Engineer: A histidine sits in a loop near the N-terminus of our target, close to two phenylalanines on strands. The target is the BppU N-terminal domain-containing protein from Megasphaera elsdenii: MAKIKQTTPTHDFVVPQGEDFIFQLKLYTGDNTGKQPLNITGYQFRCEVREEAGDDSPAMTADCHIVNNVSGIVEIHFKADDSDTLELDGTYYGELSQYTYDVFEVDSDGLEKRILCGYLYVSPSVSNR

The starting binder is a nanobody: QVQLQESGGGLVQPGGSLRLSCAASGLSVSTNTMGWFRQAPGKEREFVAMISGGGGRTDYADSVKGRFTISRDNGKNTVYLQMDSLKPEDTAVYYCAAQELVSRGNTFEILRPSWGQGTQVTVSS

The predicted pose of the binder on its target:
């Protein structure tokens, strides 16, 4: 974790393996004096999941797509098929496997900023798929 | 709306200690990511420490690991930076920062950071 050098909002998710898990981010500009929706026209987003930060490659990558560019709304989708490929240690739904994730925005000039991070806890499926 | 007020800065000899405080209003320190940054004259503002909402996970700049400790008191809605073994290189204005994350179901609002006005820390003879 040597090079995380800015404050990023954190949130931890519990995601059942083999289930599509979808959430939205609403991005705002502003500071102490004001808050306005961020226009994300021309932005790109990336969300990677790893067993440990610093792993050479992600365990899975979420789909990110802009839902409303003027209102700053982007949708992050952990696909059922992708999480279904994860090798979990747990066999009971409450026996979670811990991953780390982050979401990066890439603005229209190519500048990257981490906008969300945290743990992704994956719950084993009871049903075979 | 969100206001952050730092205190506890001052002049201290090398090897000494200080505790900075950041009193917050307009947001809860227990549920939001809080951090400390510093800026020395002529330098860019740099990350020092953070504490996440909820579980209170912490992270530190390499230059302060083992010497600085971030903590919070949810009852006082205040974040602290305990600074031990201070060095002249630690001289800077220290800023408290807050990263609001507001959730409603599966929608998360991400706001740009709120900043305090800063408190001066000087480590020198």
């Amino acid at each position: 974790m040597a090079k995380i050098k800015q404050t990023t909002p954190t949130h931890d998710f519990v995601v059942p393996q083999g289930e599509d898990f979808i959430f939205q981010l609403k991005l705002y500009t502003g500071d102490n004096t004001g808050k306005q929706p961020l226009n994300i026209t021309g932005y790109q987003f990336r969300c990677e999941v790893r067993e440990e930060a610093g792993d050479d490659s992600p365990a899975m990558t979420a789909d990110c797509h802009i839902v409303n560019n003027v209102s700053g709304i982007v949708e992050i989708h952990f696909k059922a098929d992708d999480s279904d490929t994860l090798e979990l240690d747990g066999t009971y739904y409450g026996e979670l496997s811990q991953y780390t994730y982050d979401v990066f925005e890439v603005d229209s000039d190519g500048l990257e900023k981490r906008i969300l991070c945290g743990y992704l806890y994956v719950s084993p499926s009871v049903s075979n798929r | 709306q969100v206001q952050l007020q730092e205190s506890g800065g001052g002049l201290v000899q090398p090897g000494g200690s200080l505790r900075l405080s950041c009193a917050a209003s307009g947001l809860s320190v227990s549920t939001n990511t809080m951090g400390w940054f510093r800026q020395a004259p002529g330098k860019e503002r740099e990350f020092v420490a953070m504490i996440s909402g909820g579980g209170g996970r912490t992270d530190y700049a390499d230059s302060v690991k083992g010497r600085f400790t971030i903590s919070r008191d949810n009852g006082k809605n205040t974040v602290y930076l305990q600074m031990d073994s201070l060095k002249p290189e630690d001289t800077a204005v220290y800023y408290c920062a807050a990263q609001e994350l507001v959730s409603r179901g599966n929608t998360f609002e991400i706001l740009r950071p709120s900043w305090g006005q800063g408190t001066q820390v000087t480590v020198s003879s």

How do they meet?

Analyst: All structures and binding outcomes here are computed, not measured. Numbering runs sequentially along each chain, without an antibody scheme. That histidine is the target's His11, beside Phe13 and Phe23. The binder's CDR3 covers them and pairs backbone to backbone with target Gln24, Lys26 and Tyr28. CDR1 and the framework meet the target's N-terminal loop. Each variant is compared with the parent, the best design so far.

Engineer: What about Asp59 to Ala in CDR2, with Ile110 to Gln in CDR3?

Analyst: Asp59 grazes target Ile4, while Ile110 rests against target Leu25, Leu27 and Ile115. The predicted effect is negative, and no reliable binding mode emerges. A polar amide probably suits that greasy patch poorly.

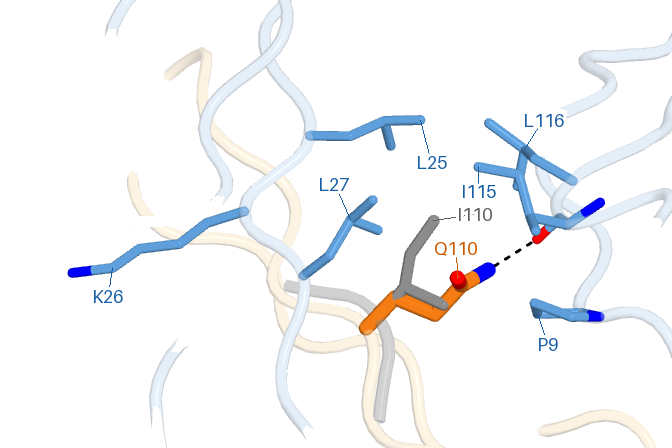
Ile110 to Gln near target Leu25 and Leu27, with the old side chain gray, the new orange and target residues blue. In every panel, a dashed line is a polar contact in that particular model; only those that persist from model to model count as bonds in the text.

Engineer: And Thr107 to Gln with Arg112 to Lys, both in CDR3?

Analyst: Thr107 touches target Gln24; Arg112 lies against target Thr29 and Gly30. The calculation favors this variant, which becomes the parent. Gln107 hydrogen-bonds to Gln24 and reaches Lys26, plausibly thanks to its length. Lys112 adds a backbone hydrogen bond with Gly30. Either change could be responsible.

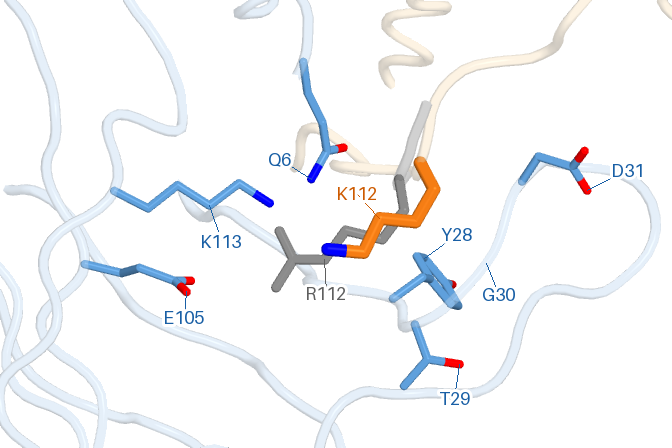
Arg112 to Lys near target Thr29 and Gly30.

Engineer: Leu101 to Thr with Pro113 to Asn?

Analyst: In CDR3, Leu101 contacts target Pro9, His11 and Leu116, and Pro113 meets target Gln6. The pair is predicted to be very damaging. The binder sits differently, and neither new residue keeps a steady contact. Lost nonpolar surface and a looser loop may both contribute.

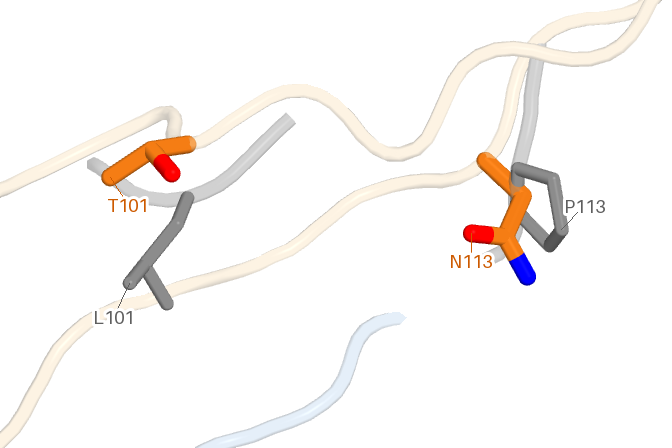
Leu101 to Thr and Pro113 to Asn on the binder.

Engineer: Gly35 to Ala in CDR1, with Leu101 to Gly?

Analyst: Gly35 only brushes target Thr7, and Leu101 covers Pro9 and its neighbors. This is a much poorer predicted binder, with no dependable placement. Glycine removes the leucine's entire side chain, the likelier cause.

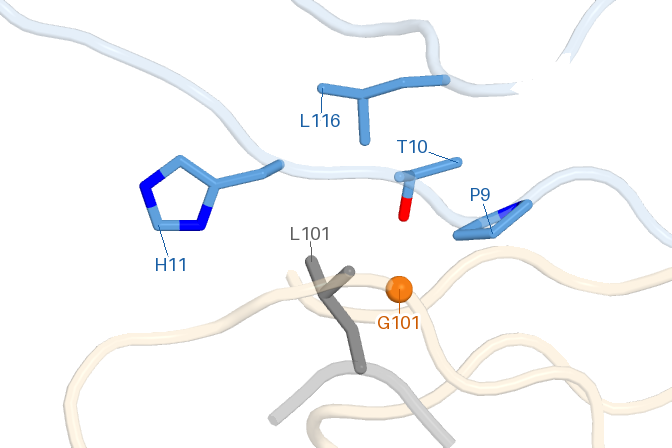
Leu101 to Gly near target Pro9, His11 and Leu116.

Engineer: How do Phe108 to Ile and Ser114 to Arg fare?

Analyst: At the binder's CDR3, Phe108 nestles against target His11, Phe13 and Phe23, and Ser114 skims target Asp31. The variant is disfavored by the calculation. Ile108 keeps those partners and adds Leu25, while Arg114 hardly reaches Asn32. Binder Leu101 loses target Leu116. A flat ring may fit the aromatic cluster better.

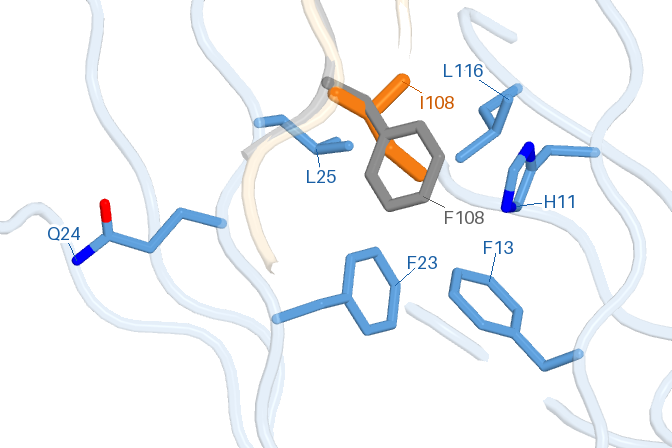
Phe108 to Ile near target His11, Phe13 and Phe23.

Engineer: Asn106 to Gln with Phe108 to Gly?

Analyst: CDR3's Asn106 touches target Phe23 and pairs with Gln24's backbone, just ahead of Phe108 in the cluster. The predicted effect is strongly negative, leaving the docking uncertain. Glycine likely vacates the cluster and loosens the paired strand.

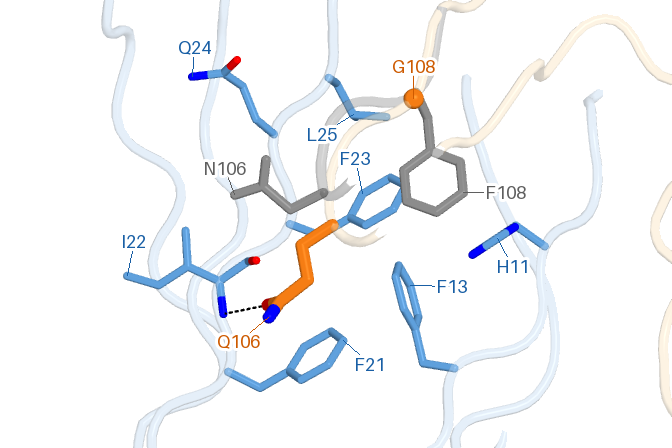
Phe108 to Gly and Asn106 to Gln near target Phe23 and Gln24.

Engineer: Suppose we take Phe108 to Leu and Pro113 to Met.

Analyst: That replaces the ring beside target Phe13 and the proline at target Gln6. The calculation heavily disfavors it and finds no convincing arrangement. Both replacements are hydrophobic, so shape or rigidity may matter.

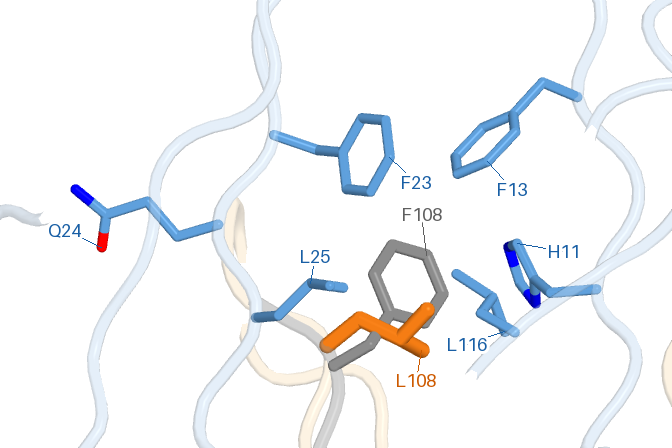
Phe108 to Leu near target His11, Phe13 and Phe23.

Engineer: Thr33 to Arg in CDR1, with Pro113 to Leu?

Analyst: Thr33 touches target Thr7 and hydrogen-bonds to Thr8's backbone; Pro113 adjoins target Gln6. Predicted binding is much poorer, without a settled orientation. Two larger side chains could crowd the target's N-terminal loop.

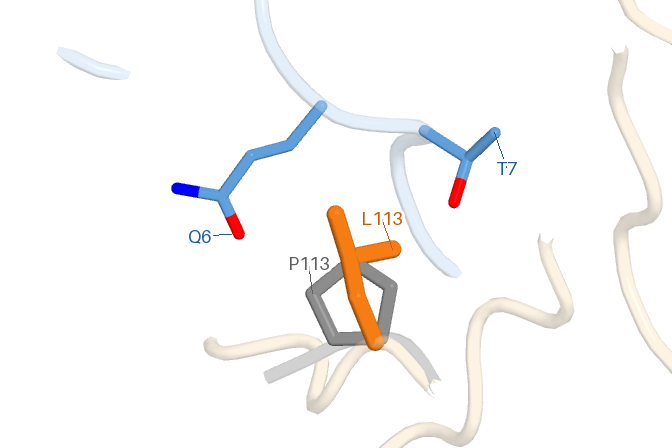
Pro113 to Leu near target Gln6 and Thr7.

Engineer: Asp59 to Glu with Ile110 to Thr?

Analyst: Asp59 has no steady partner in this parent, whereas Ile110 contacts target Pro9, Leu25 and Leu27. The changes are predicted to be damaging. Glu59 gains a salt bridge with target Arg114, but Thr110 retains only Pro9 and loses the backbone bonds to Lys26 and Tyr28. That loss probably outweighs the charge pair.

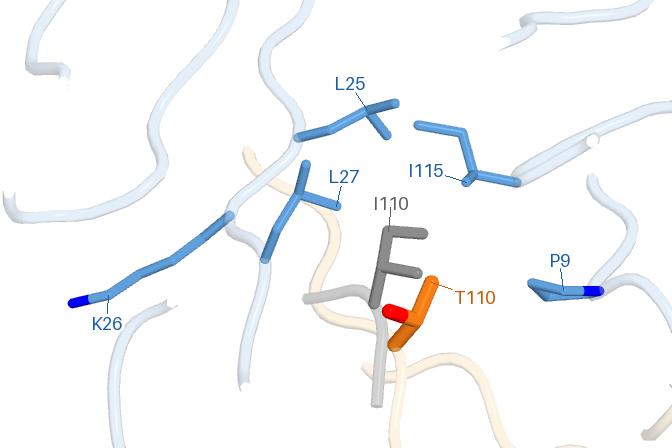
Ile110 to Thr near target Pro9, Leu25 and Leu27.

Engineer: What of Glu100 to Asp in CDR3, with Phe108 to Ile?

Analyst: Glu100 lightly touches target Asn32, and Phe108 occupies the aromatic cluster. The predicted effect is sharply negative, with no trustworthy complex. Ile108 stays docked when paired with Arg114, so the accompanying change seems to matter, though the contacts don't explain how.

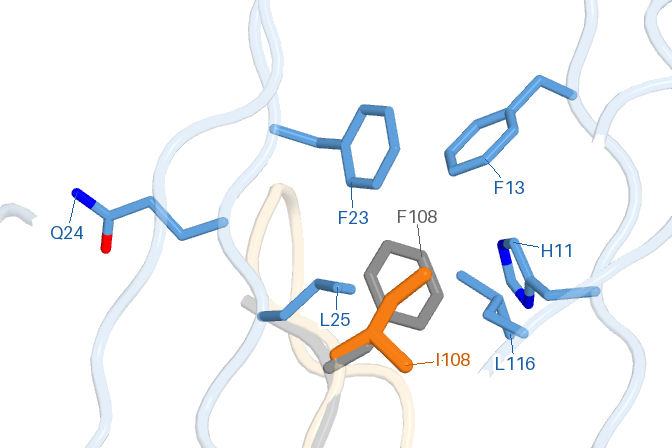
Phe108 to Ile beside target His11, Phe13 and Phe23.

Engineer: Ser52 to Arg in CDR2, with Pro113 to Ile?

Analyst: Ser52 sits against target Thr10, and Pro113 against target Gln6. This variant is strongly disfavored and cannot be placed reliably. Arginine may be too bulky, or the proline may brace CDR3; every Pro113 replacement so far fares badly, but always alongside another change.

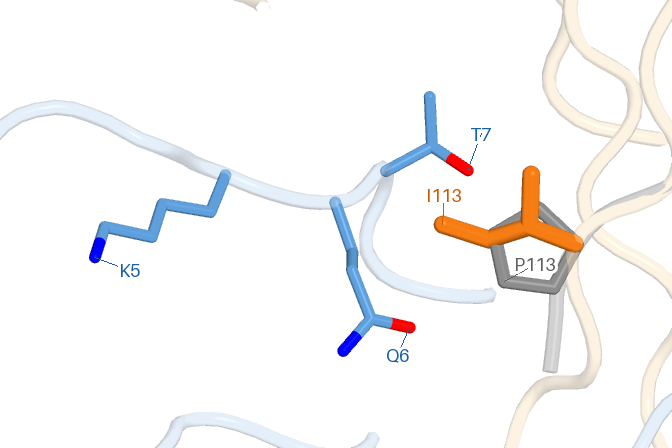
Pro113 to Ile near target Gln6 and Thr7.

Engineer: Asn106 to Tyr with Ile110 to Met?

Analyst: Both lie in the paired stretch, Asn106 by target Phe23 and Ile110 by target Leu25 and Leu27. The result is a far poorer predicted binder whose position is unresolved. Methionine lacks isoleucine's strand-favoring branch, and tyrosine adds bulk; either might disturb the pairing.

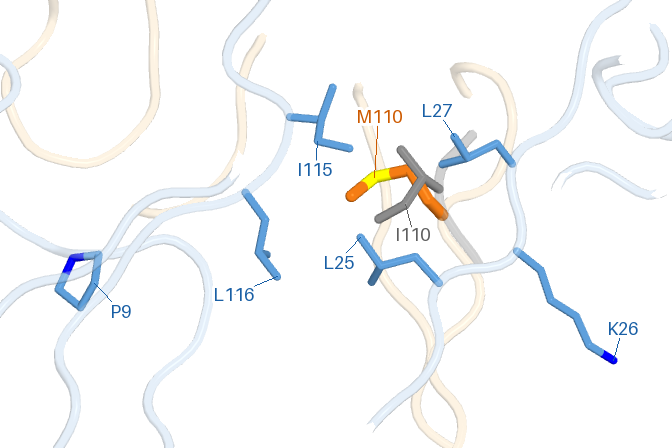
Ile110 to Met near target Leu25 and Leu27.

Engineer: Gly35 to Ser with Ile110 to Tyr?

Analyst: Gly35 is at the edge of contact with target Thr7, and Ile110 tucks among target Pro9, Leu25 and Leu27. The pair is predicted to be highly damaging, and no clear binding mode remains. Tyrosine may be too large for that space.

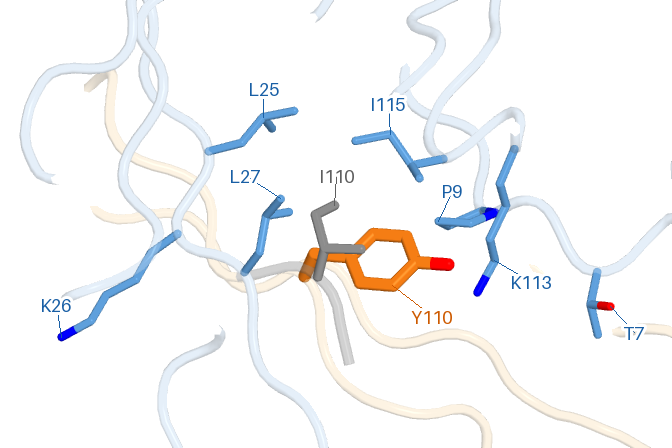
Ile110 to Tyr near target Pro9, Leu25 and Leu27.

Engineer: Leu101 to Ala with Ile110 to Leu?

Analyst: The two original side chains share target Pro9. The calculation disfavors this by a wide margin and yields no secure docking. Trimming one while reshaping the other could weaken their joint hold.

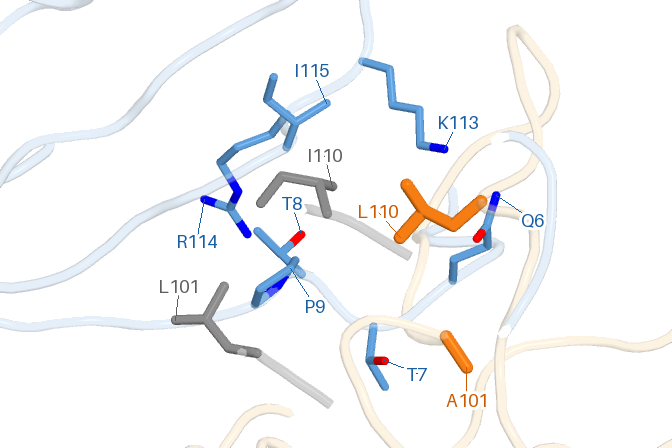
Ile110 to Leu and Leu101 to Ala near target Thr7 and Pro9.

Engineer: Gly35 to His, with Leu111 to Phe in CDR3?

Analyst: Gly35 offers target Thr7 almost nothing, while Leu111 lies against target Tyr28, Asp31, Asn32 and Lys35. The predicted effect is strongly positive, and this becomes the parent. His35 hydrogen-bonds to Thr7 and contacts Thr8, apparently filling a gap. Phe111 meets the leucine's partners with a broader face. Binder Glu100 gains a hydrogen bond to target Asn32, though Leu101 loses His11 and Leu116. The credit cannot be divided between the changes.

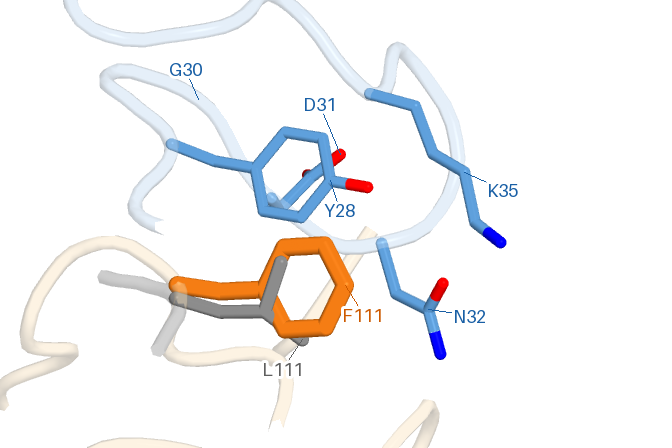
Leu111 to Phe near target Tyr28, Asp31, Asn32 and Lys35.

Engineer: Phe108 to Leu with Lys112 to Ser?

Analyst: Phe108 still sits among target His11, Phe13 and Phe23, and Lys112 bonds to target Gly30 through its backbone. This is a much poorer predicted binder. Ser112 keeps that bond, but Leu108 loses Phe13 while reaching Leu25 and Leu116, and binder His35 loses its Thr7 hydrogen bond. The missing ring is a plausible cause.

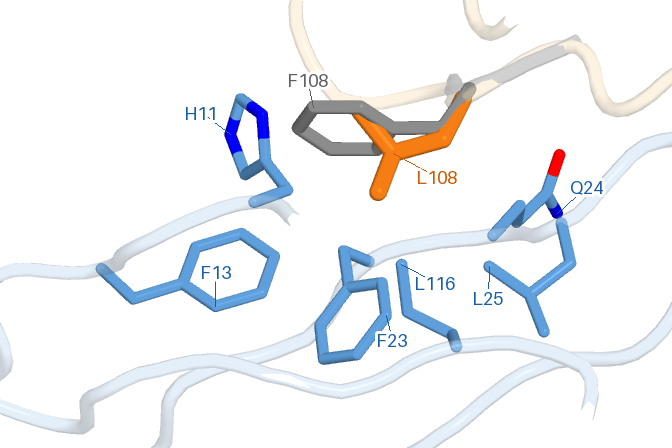
Phe108 to Leu among target His11, Phe23, Leu25 and Leu116.

Engineer: Asp59 to Gly with Phe108 to Asn?

Analyst: Asp59 has no lasting contact, while Phe108 holds both the target's cluster and its strand. The predicted effect is severely negative. The binder shifts, Gly59 makes no steady contact, and Asn108 leaves the cluster to hydrogen-bond with target Ile115's backbone. A small polar group seems ill suited to those rings.

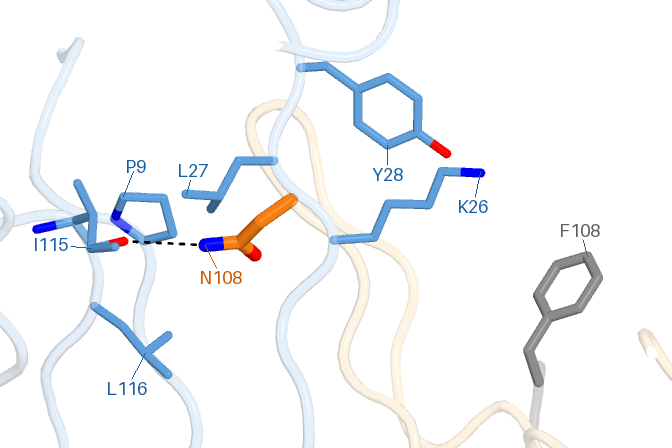
Phe108 to Asn near target Ile115 and Leu116.

Engineer: His35 to Gly with Lys112 to His?

Analyst: His35 engages target Thr7 and Thr8, and Lys112 lies on target Gly30. The calculation strongly disfavors the pair. His112 keeps Gly30 and adds a hydrogen bond to Thr29's backbone, but Gly35 scarcely reaches Thr7. Since Phe111 remains, this suggests that His35 matters, without isolating it.

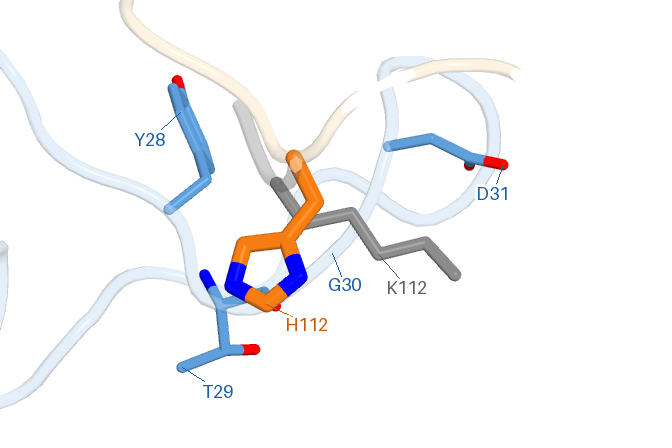
Lys112 to His near target Thr29 and Gly30.

Engineer: Which design is best overall?

Analyst: The one carrying Gly35 to His, Thr107 to Gln, Leu111 to Phe and Arg112 to Lys. It is a far better predicted binder than the start, with a confidently modelled interface: QVQLQESGGGLVQPGGSLRLSCAASGLSVSTNTMHWFRQAPGKEREFVAMISGGGGRTDYADSVKGRFTISRDNGKNTVYLQMDSLKPEDTAVYYCAAQELVSRGNQFEIFKPSWGQGTQVTVSS

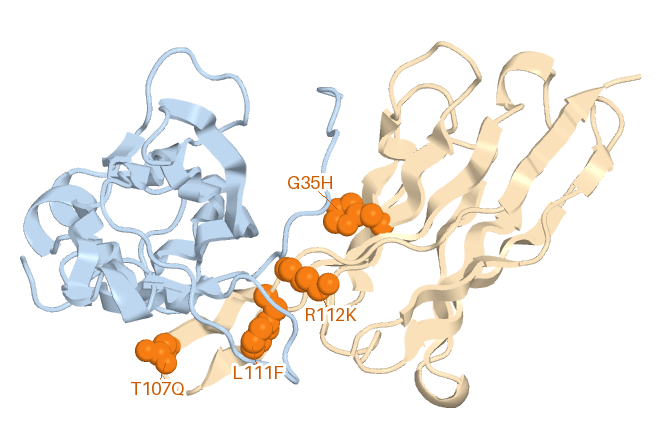
The final complex, target pale blue and binder pale orange, with changed side chains as orange spheres.

Engineer: So what does this target want?

Analyst: The predictions favor a CDR3 paired with the target's Gln24 to Tyr28 strand. On the binder, they favor aromatic Phe108 against the target's His11 cluster, branched Ile110 against its leucines and Leu101 over its Pro9. They also favor His35 at target Thr7 together with Phe111 at target Tyr28, and Gln107 at target Gln24 together with Lys112 at target Gly30. Binder Arg57 and Glu109 supply salt bridges to target Asp12 and Lys35, though neither is varied.

With the caution that all changes come in pairs, the predictions argue against losing the ring at binder position 108, shrinking Leu101, replacing Ile110 or Pro113, and putting arginine at 33 or 52.